The target is a nucleotidyltransferase domain-containing protein from Bacillota.

Target sequence: MEKIIVESITKEFDPYLIALFGSAARGELGEDSDIDIAFLTEKKIDSYQVFLLAQTMGEQLRRPVDLINLDEVSTVFQSQIVSTYRLLYCSDQKKRKLFEILVLKKYAKLNEERQIVLDRIAREGTIYGK

Starting minibinder sequence: MDKETKKKYEELQKILLKKIKNGEELSEDESVLILTLAYYLGATKQEIIKMSRYYGGLLTYEELEKFIKKNEKQIDKFIEDFIKEYLN

The predicted pose of the binder on its target:
Amino acid sequence: MEKIIVESITKEFDPYLIALFGSAARGELGEDSDIDIAFLTEKKIDSYQVFLLAQTMGEQLRRPVDLINLDEVSTVFQSQIVSTYRLLYCSDQKKRKLFEILVLKKYAKLNEERQIVLDRIAREGTIYGK
Amino acid sequence: MDKETKKKYEELQKILLKKIKNGEELSEDESVLILTLAYYLGATKQEIIKMSRYYGGLLTYEELEKFIKKNEKQIDKFIEDFIKEYLN
Repeated sequence: MEKIIVESITKEFDPYLIALFGSAARGELGEDSDIDIAFLTEKKIDSYQVFLLAQTMGEQLRRPVDLINLDEVSTVFQSQIVSTYRLLYCSDQKKRKLFEILVLKKYAKLNEERQIVLDRIAREGTIYGK
Repeated sequence: MDKETKKKYEELQKILLKKIKNGEELSEDESVLILTLAYYLGATKQEIIKMSRYYGGLLTYEELEKFIKKNEKQIDKFIEDFIKEYLN
């Protein structure tokens, strides 16, 4: 399983990081669980290419594969992944550590800012600037 | 949920999805709205989780559900403000 994942993603996207997240990272794969995979690359890649590779790996692994380009997802989701992922491949530890630090900083700022938004909705039920 | 309200929620959802398709960034309020609309329109937990990965990612599913259950009246008003703003 892990060998197919690393070889497939490396061949197509030249990543510096590949990781499992979700139930796969915890060793809790059920019969119907997706294999949740995240990667990071410096290459500009099309989300359709990511979708196609996920389908190809899903056929090889005989399970649904959910393949995530970590640069393209929300800060909240990035934060959840970096706090719980299990590393499969890393070619540049410095880039990995910098990415993790950046995500933590972005999440701290987001968490502070979203409190204001949620508190206004909860108190007033209004949209901003209205 | 009555049929008229459902239709308005579906129209709002369509507007937000069109913004995303056009590459437009959602505001923070719109990010809360898009997940809230999905919740009220009957999207599954897994569908909402997958949506939050890419857009409307201000809240996790668990945070969203807790927020909605705690603030139902205020959220109804919040959605009505968007209806007035967007559907006029």

All structures and binding changes described here are computer predictions rather than laboratory measurements.

What happens when the starting binder takes two mutations, lysine 50 to tryptophan and leucine 58 to histidine? Lys50 has no steady target contact, while Leu58, in a loop, lies against target Leu110 and Arg114 and hydrogen-bonds to that arginine through its backbone.

The pair is predicted to be harmful, and the start remains the current lead. No reliable binding pose emerges. Polar histidine may suit Leu110 poorly, but either mutation could be responsible.

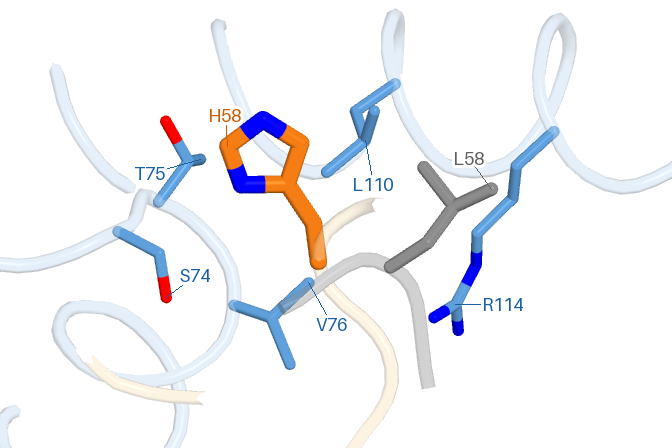
Binder leucine 58 to histidine, with the old side chain gray, the new one orange, and target residues, including Leu110 and Arg114, blue. Only one of the repeated predictions is pictured each time, with dashes for its possible hydrogen bonds; the discussion ignores those that don't recur across predictions.

How does the binder fare with leucine 59 to tryptophan and lysine 77 to arginine? Leu59, in the loop, touches target Leu118. Lys77, in helix 4, meets target Gly125 and hydrogen-bonds to the backbone of Glu124.

These mutations are predicted to be harmful and are dropped. The binder's placement becomes uncertain, possibly because tryptophan is too bulky, though its effect is not isolated.

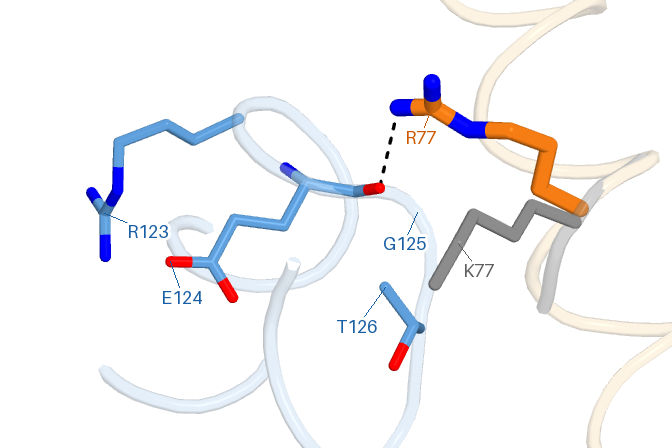
Binder lysine 77 to arginine, beside target Glu124 and Gly125.

What about arginine 53 to glutamate, in binder helix 3? Arg53 forms a salt bridge with target Asp66, rests on Phe77 and shares a backbone hydrogen bond with Ser74.

The charge reversal is predicted to be harmful. It yields no dependable pose, probably because a negative side chain would repel Asp66.

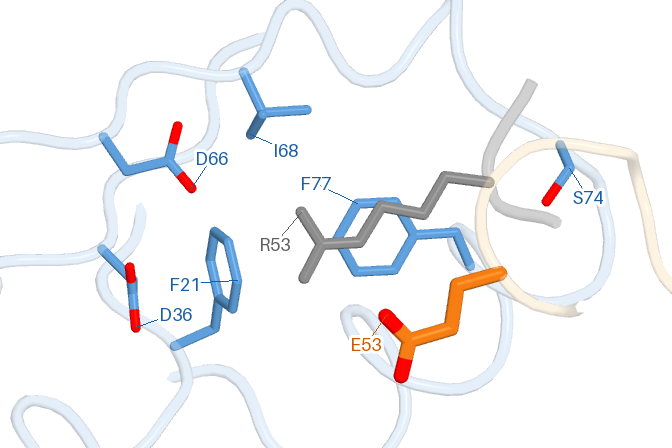
Binder arginine 53 to glutamate, with target Asp66, Ser74 and Phe77.

What follows from glutamine 74 to lysine, in binder helix 4? Gln74 touches target Ala122 and hydrogen-bonds to its backbone.

This mutation is predicted to be helpful, and the design becomes the current lead. Lys74 lies along target Ala122, Arg123 and Gly125, bonding to the backbone of Arg123. A target helix ends here, and its exposed carbonyl oxygens plausibly welcome a long, positive side chain.

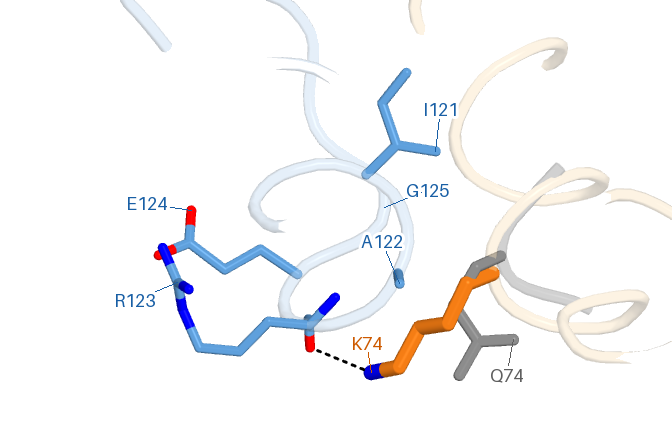
Binder glutamine 74 to lysine, with target Ala122, Arg123 and Gly125.

What does glutamate 28 to threonine do in binder helix 2? Glu28 contacts target Val117 and sits near the like charge of target Glu113.

It is predicted to be very harmful, leaving no trustworthy pose. Removing a repulsion is apparently not enough, and threonine may be too short to cover Val117.

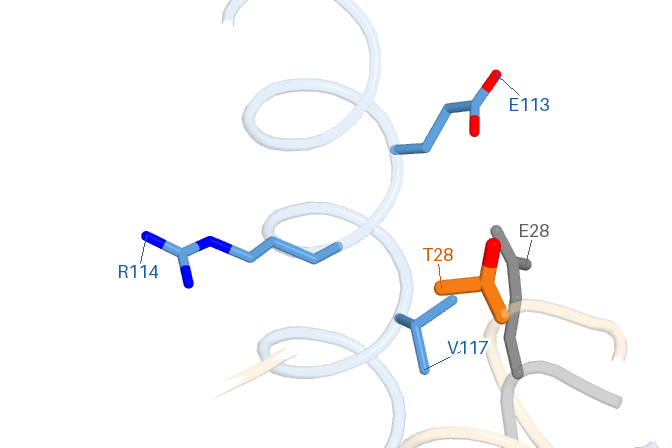
Binder glutamate 28 to threonine, near target Glu113 and Val117.

How does the binder's loop respond to leucine 59 to tyrosine? Leu59 rests against target Leu118.

The swap is predicted to be strongly harmful, and the binder cannot be placed reliably. Together with the earlier tryptophan design, this suggests little room for an aromatic ring.

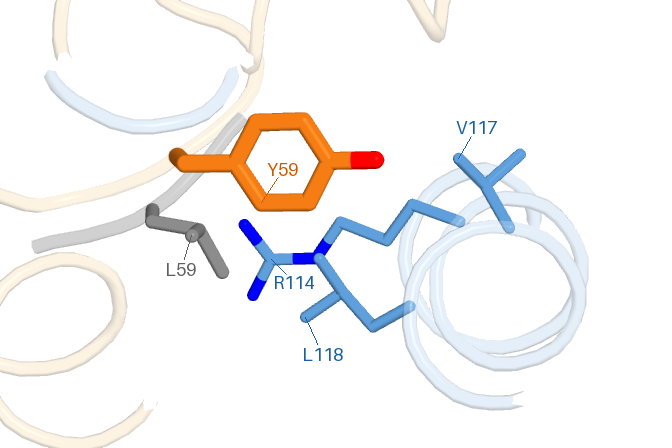
Binder leucine 59 to tyrosine, near target Arg114, Val117 and Leu118.

What comes of glutamate 63 to valine, in binder helix 4? Glu63 makes a salt bridge with target Arg114.

Valine is predicted to be very harmful here. No convincing complex forms, likely because a short, uncharged side chain cannot pair with the arginine.

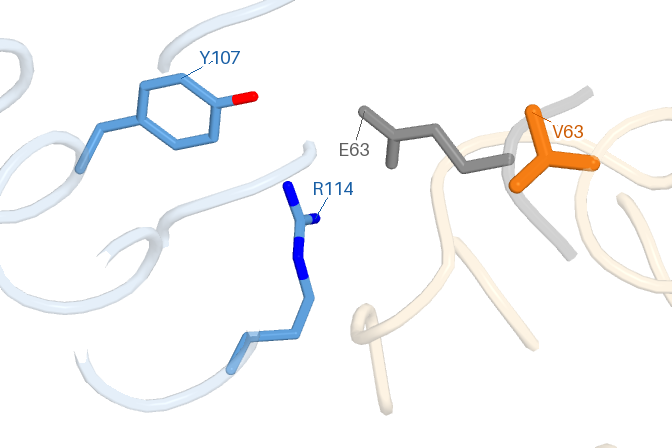
Binder glutamate 63 to valine, with target Tyr107 and Arg114.

What if the binder combines leucine 58 to alanine with phenylalanine 67 to methionine? Leu58 contacts target Leu110 and Arg114, and Phe67, in helix 4, covers target Leu118 and Ile121.

The combination is predicted to be severely harmful, with no settled pose. Both mutations may thin the hydrophobic packing, but their shares cannot be separated.

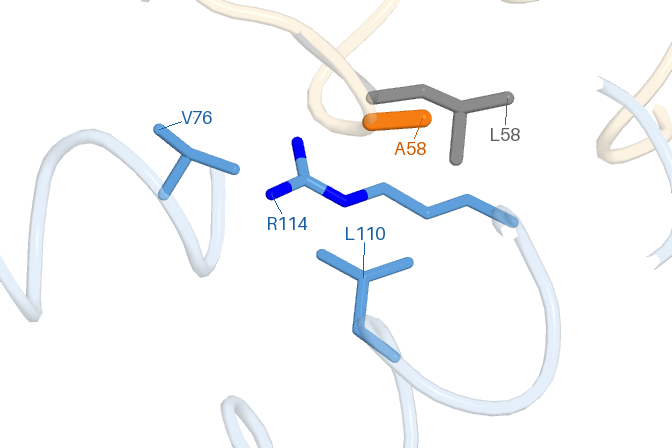
Binder leucine 58 to alanine, with target Val76, Leu110 and Arg114.

How does a design with leucine 58 to valine and glutamate 85 to leucine compare? Binder Leu58 meets target Leu110 and Arg114, while Glu85, late in helix 4, forms a salt bridge with target Lys130.

Together they are predicted to be very harmful, and neither is kept. The pose is uncertain. Leucine cannot maintain the salt bridge, which offers one possible explanation.

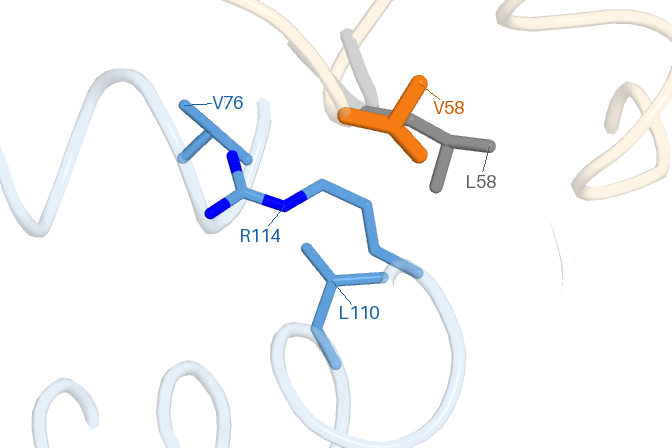
Binder leucine 58 to valine, near target Val76, Leu110 and Arg114.

What results from phenylalanine 67 to methionine plus lysine 77 to leucine? Binder Phe67 lies on target Leu118 and Ile121, and in the current lead Lys77 hydrogen-bonds to the backbones of target Glu124 and Gly125.

This pairing is predicted to be highly harmful and gives no reliable complex. Methionine lacks the broad ring and leucine's side chain cannot donate hydrogen bonds, so either loss may matter.

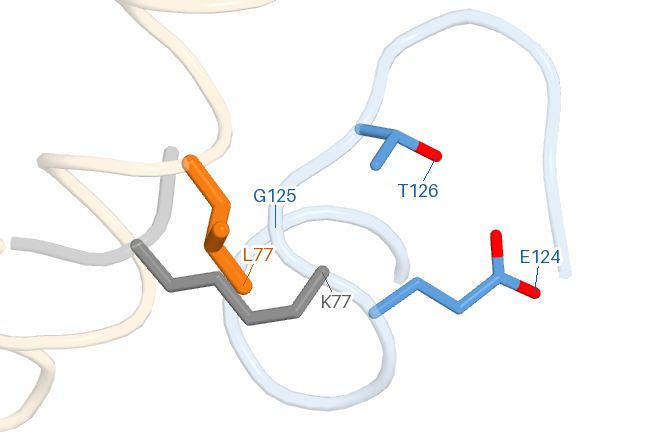
Binder lysine 77 to leucine, with target Glu124, Gly125 and Thr126.

What about serine 52 to glutamine with glutamate 85 to leucine? Ser52, in binder helix 3, bonds through its backbone to target Ser74, and Glu85 pairs with target Lys130.

The mutations are predicted to be very harmful, leaving the pose unresolved. Both designs carrying Leu85 fare badly, which hints that the salt bridge matters without proving it.

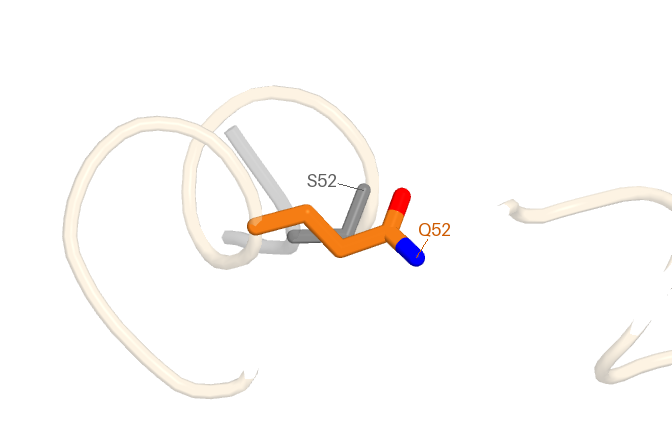
Binder serine 52 to glutamine, with no target residue close enough to draw.

How do arginine 53 to isoleucine and glutamate 63 to leucine affect the binder? Arg53 pairs with target Asp66 and also contacts Ser74 and Phe77, while Glu63 pairs with target Arg114.

They are predicted to be severely harmful, and no dependable pose remains. As with the single mutations at these positions, lost charge pairing is the likely cause.

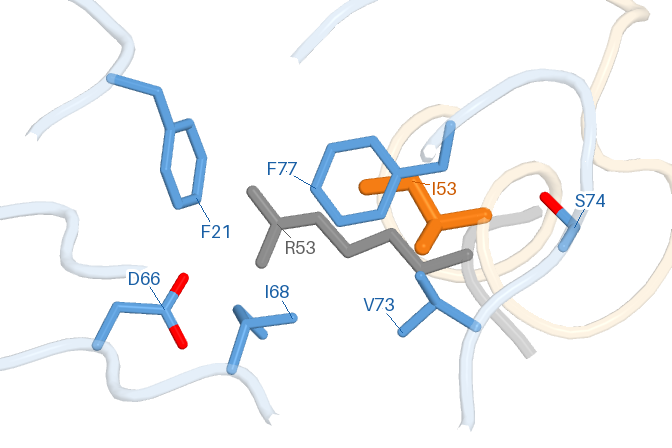
Binder arginine 53 to isoleucine, laid onto the earlier design's pose, with target Asp66, Ser74 and Phe77.

What happens with glutamate 28 to leucine and threonine 36 to valine, both in binder helix 2? Glu28 touches target Val117 close to negative Glu113, and Thr36 has no steady target contact.

The pair is predicted to be helpful, and both join Lys74 in the current lead. Leu28 nestles against target Glu113 and Val117, while Val36 still lacks a steady partner. Leucine may remove the repulsion while supplying packing that threonine at 28 could not, although Val36 could contribute indirectly.

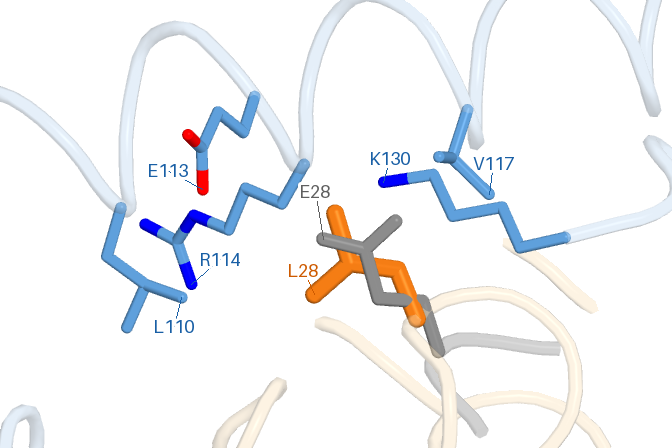
Binder glutamate 28 to leucine, with target Glu113 and Val117.

What does leucine 58 to valine do alone in this binder? Leu58 leans on target Leu110 and Arg114, with a backbone hydrogen bond to the latter.

It is predicted to be helpful and enters the current lead. Val58 keeps the Leu110 contact and the hydrogen bond but stops packing against Arg114. Binder Val32 and Phe78 also lose their packing against target Ile121 and Gly125, respectively, so the contacts do not explain the gain. The result casts more suspicion on Leu85 in the earlier valine design, though the background differs.

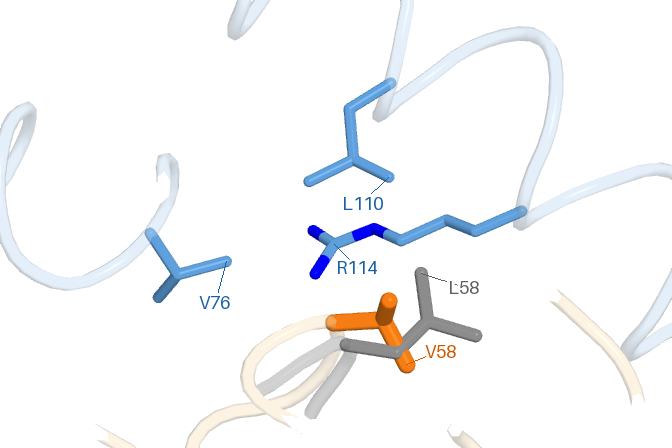
Binder leucine 58 to valine, beside target Val76, Leu110 and Arg114.

What is the effect of aspartate 81 to glutamate, in binder helix 4? Asp81 rests against target Ile127.

The mutation is predicted to be harmless but brings no clear gain, so Asp81 stays. Glu81 touches the same isoleucine, and binder Phe78 regains its packing against target Gly125. A slightly longer side chain of the same charge seems to fill the same role.

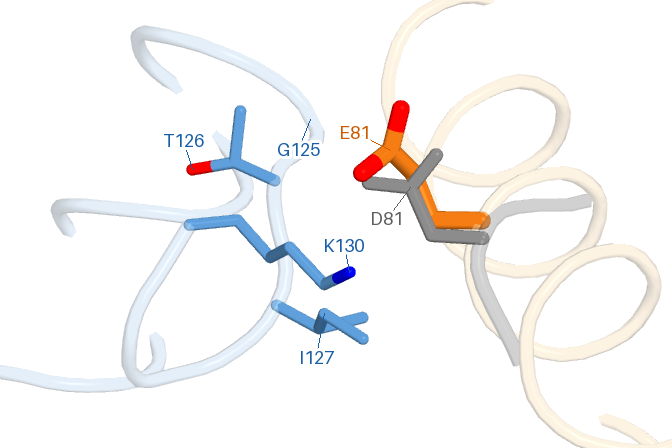
Binder aspartate 81 to glutamate, with target Ile127 and Lys130.

How does the binder fare with glycine 57 to tyrosine and phenylalanine 67 to leucine? Gly57, in the loop, only grazes target Ser74, Val76 and Leu110, while Phe67 spans target Leu118 and Ile121.

These mutations are predicted to be very harmful and are dropped. Tyr57 contacts target Ser74, and Leu67 keeps Leu118 but misses Ile121. Among other shifts, binder Leu28 gives up target Val117 to binder Asp29, which loses its hydrogen bond to the backbone of target Tyr128. Added bulk in the loop, the missing ring at 67, or both may unsettle the fit.

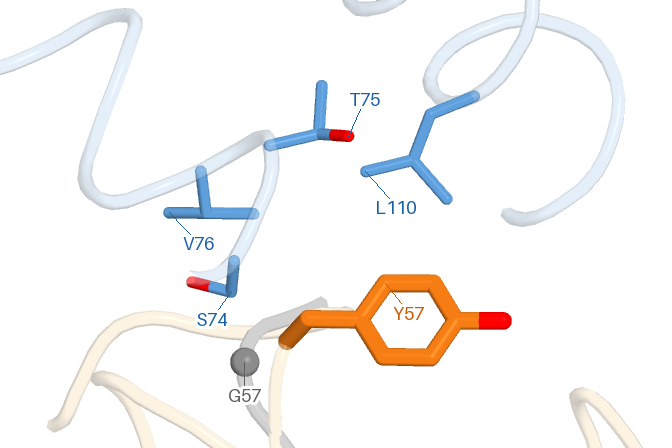
Binder glycine 57 to tyrosine, with target Ser74, Val76 and Leu110.

The best design carries glutamate 28 to leucine, threonine 36 to valine, leucine 58 to valine and glutamine 74 to lysine. It is predicted to bind far better than the start, with a confidently modelled interface.

Final sequence: MDKETKKKYEELQKILLKKIKNGEELSLDESVLILVLAYYLGATKQEIIKMSRYYGGVLTYEELEKFIKKNEKKIDKFIEDFIKEYLN

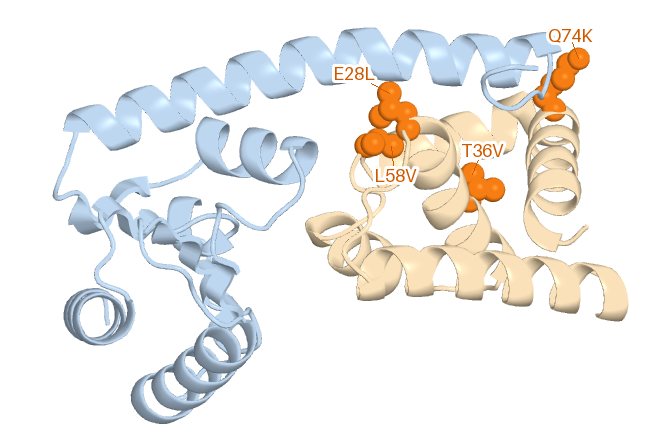
The whole final complex, with the target pale blue, the binder pale orange, and side chains that differ from the start as orange spheres.

Against this target, the predictions favor matched charges around a hydrophobic patch. The clearest needs are a positive binder Arg53 facing target Asp66 and a negative binder Glu63 facing target Arg114. Binder Asp29 also pairs with target Arg120, though it is untested. Hydrophobic binder residues Leu59, Phe67, Phe78 and Phe82 cover target Leu118, Ile121 and Ile127, while the long, positive Lys74 and Lys77 reach the target backbone at Arg123 and Glu124. The predictions also favor valine at binder position 58 and leucine at 28, the latter seen only alongside Val36. Position 81 accepts either acidic residue.

The predictions argue against removing the charges at binder positions 53 and 63, or placing an aromatic ring at 59 or threonine at 28. Replacing Gly57, Phe67, Lys77 or Glu85 also looks risky, although that evidence comes only from paired mutations.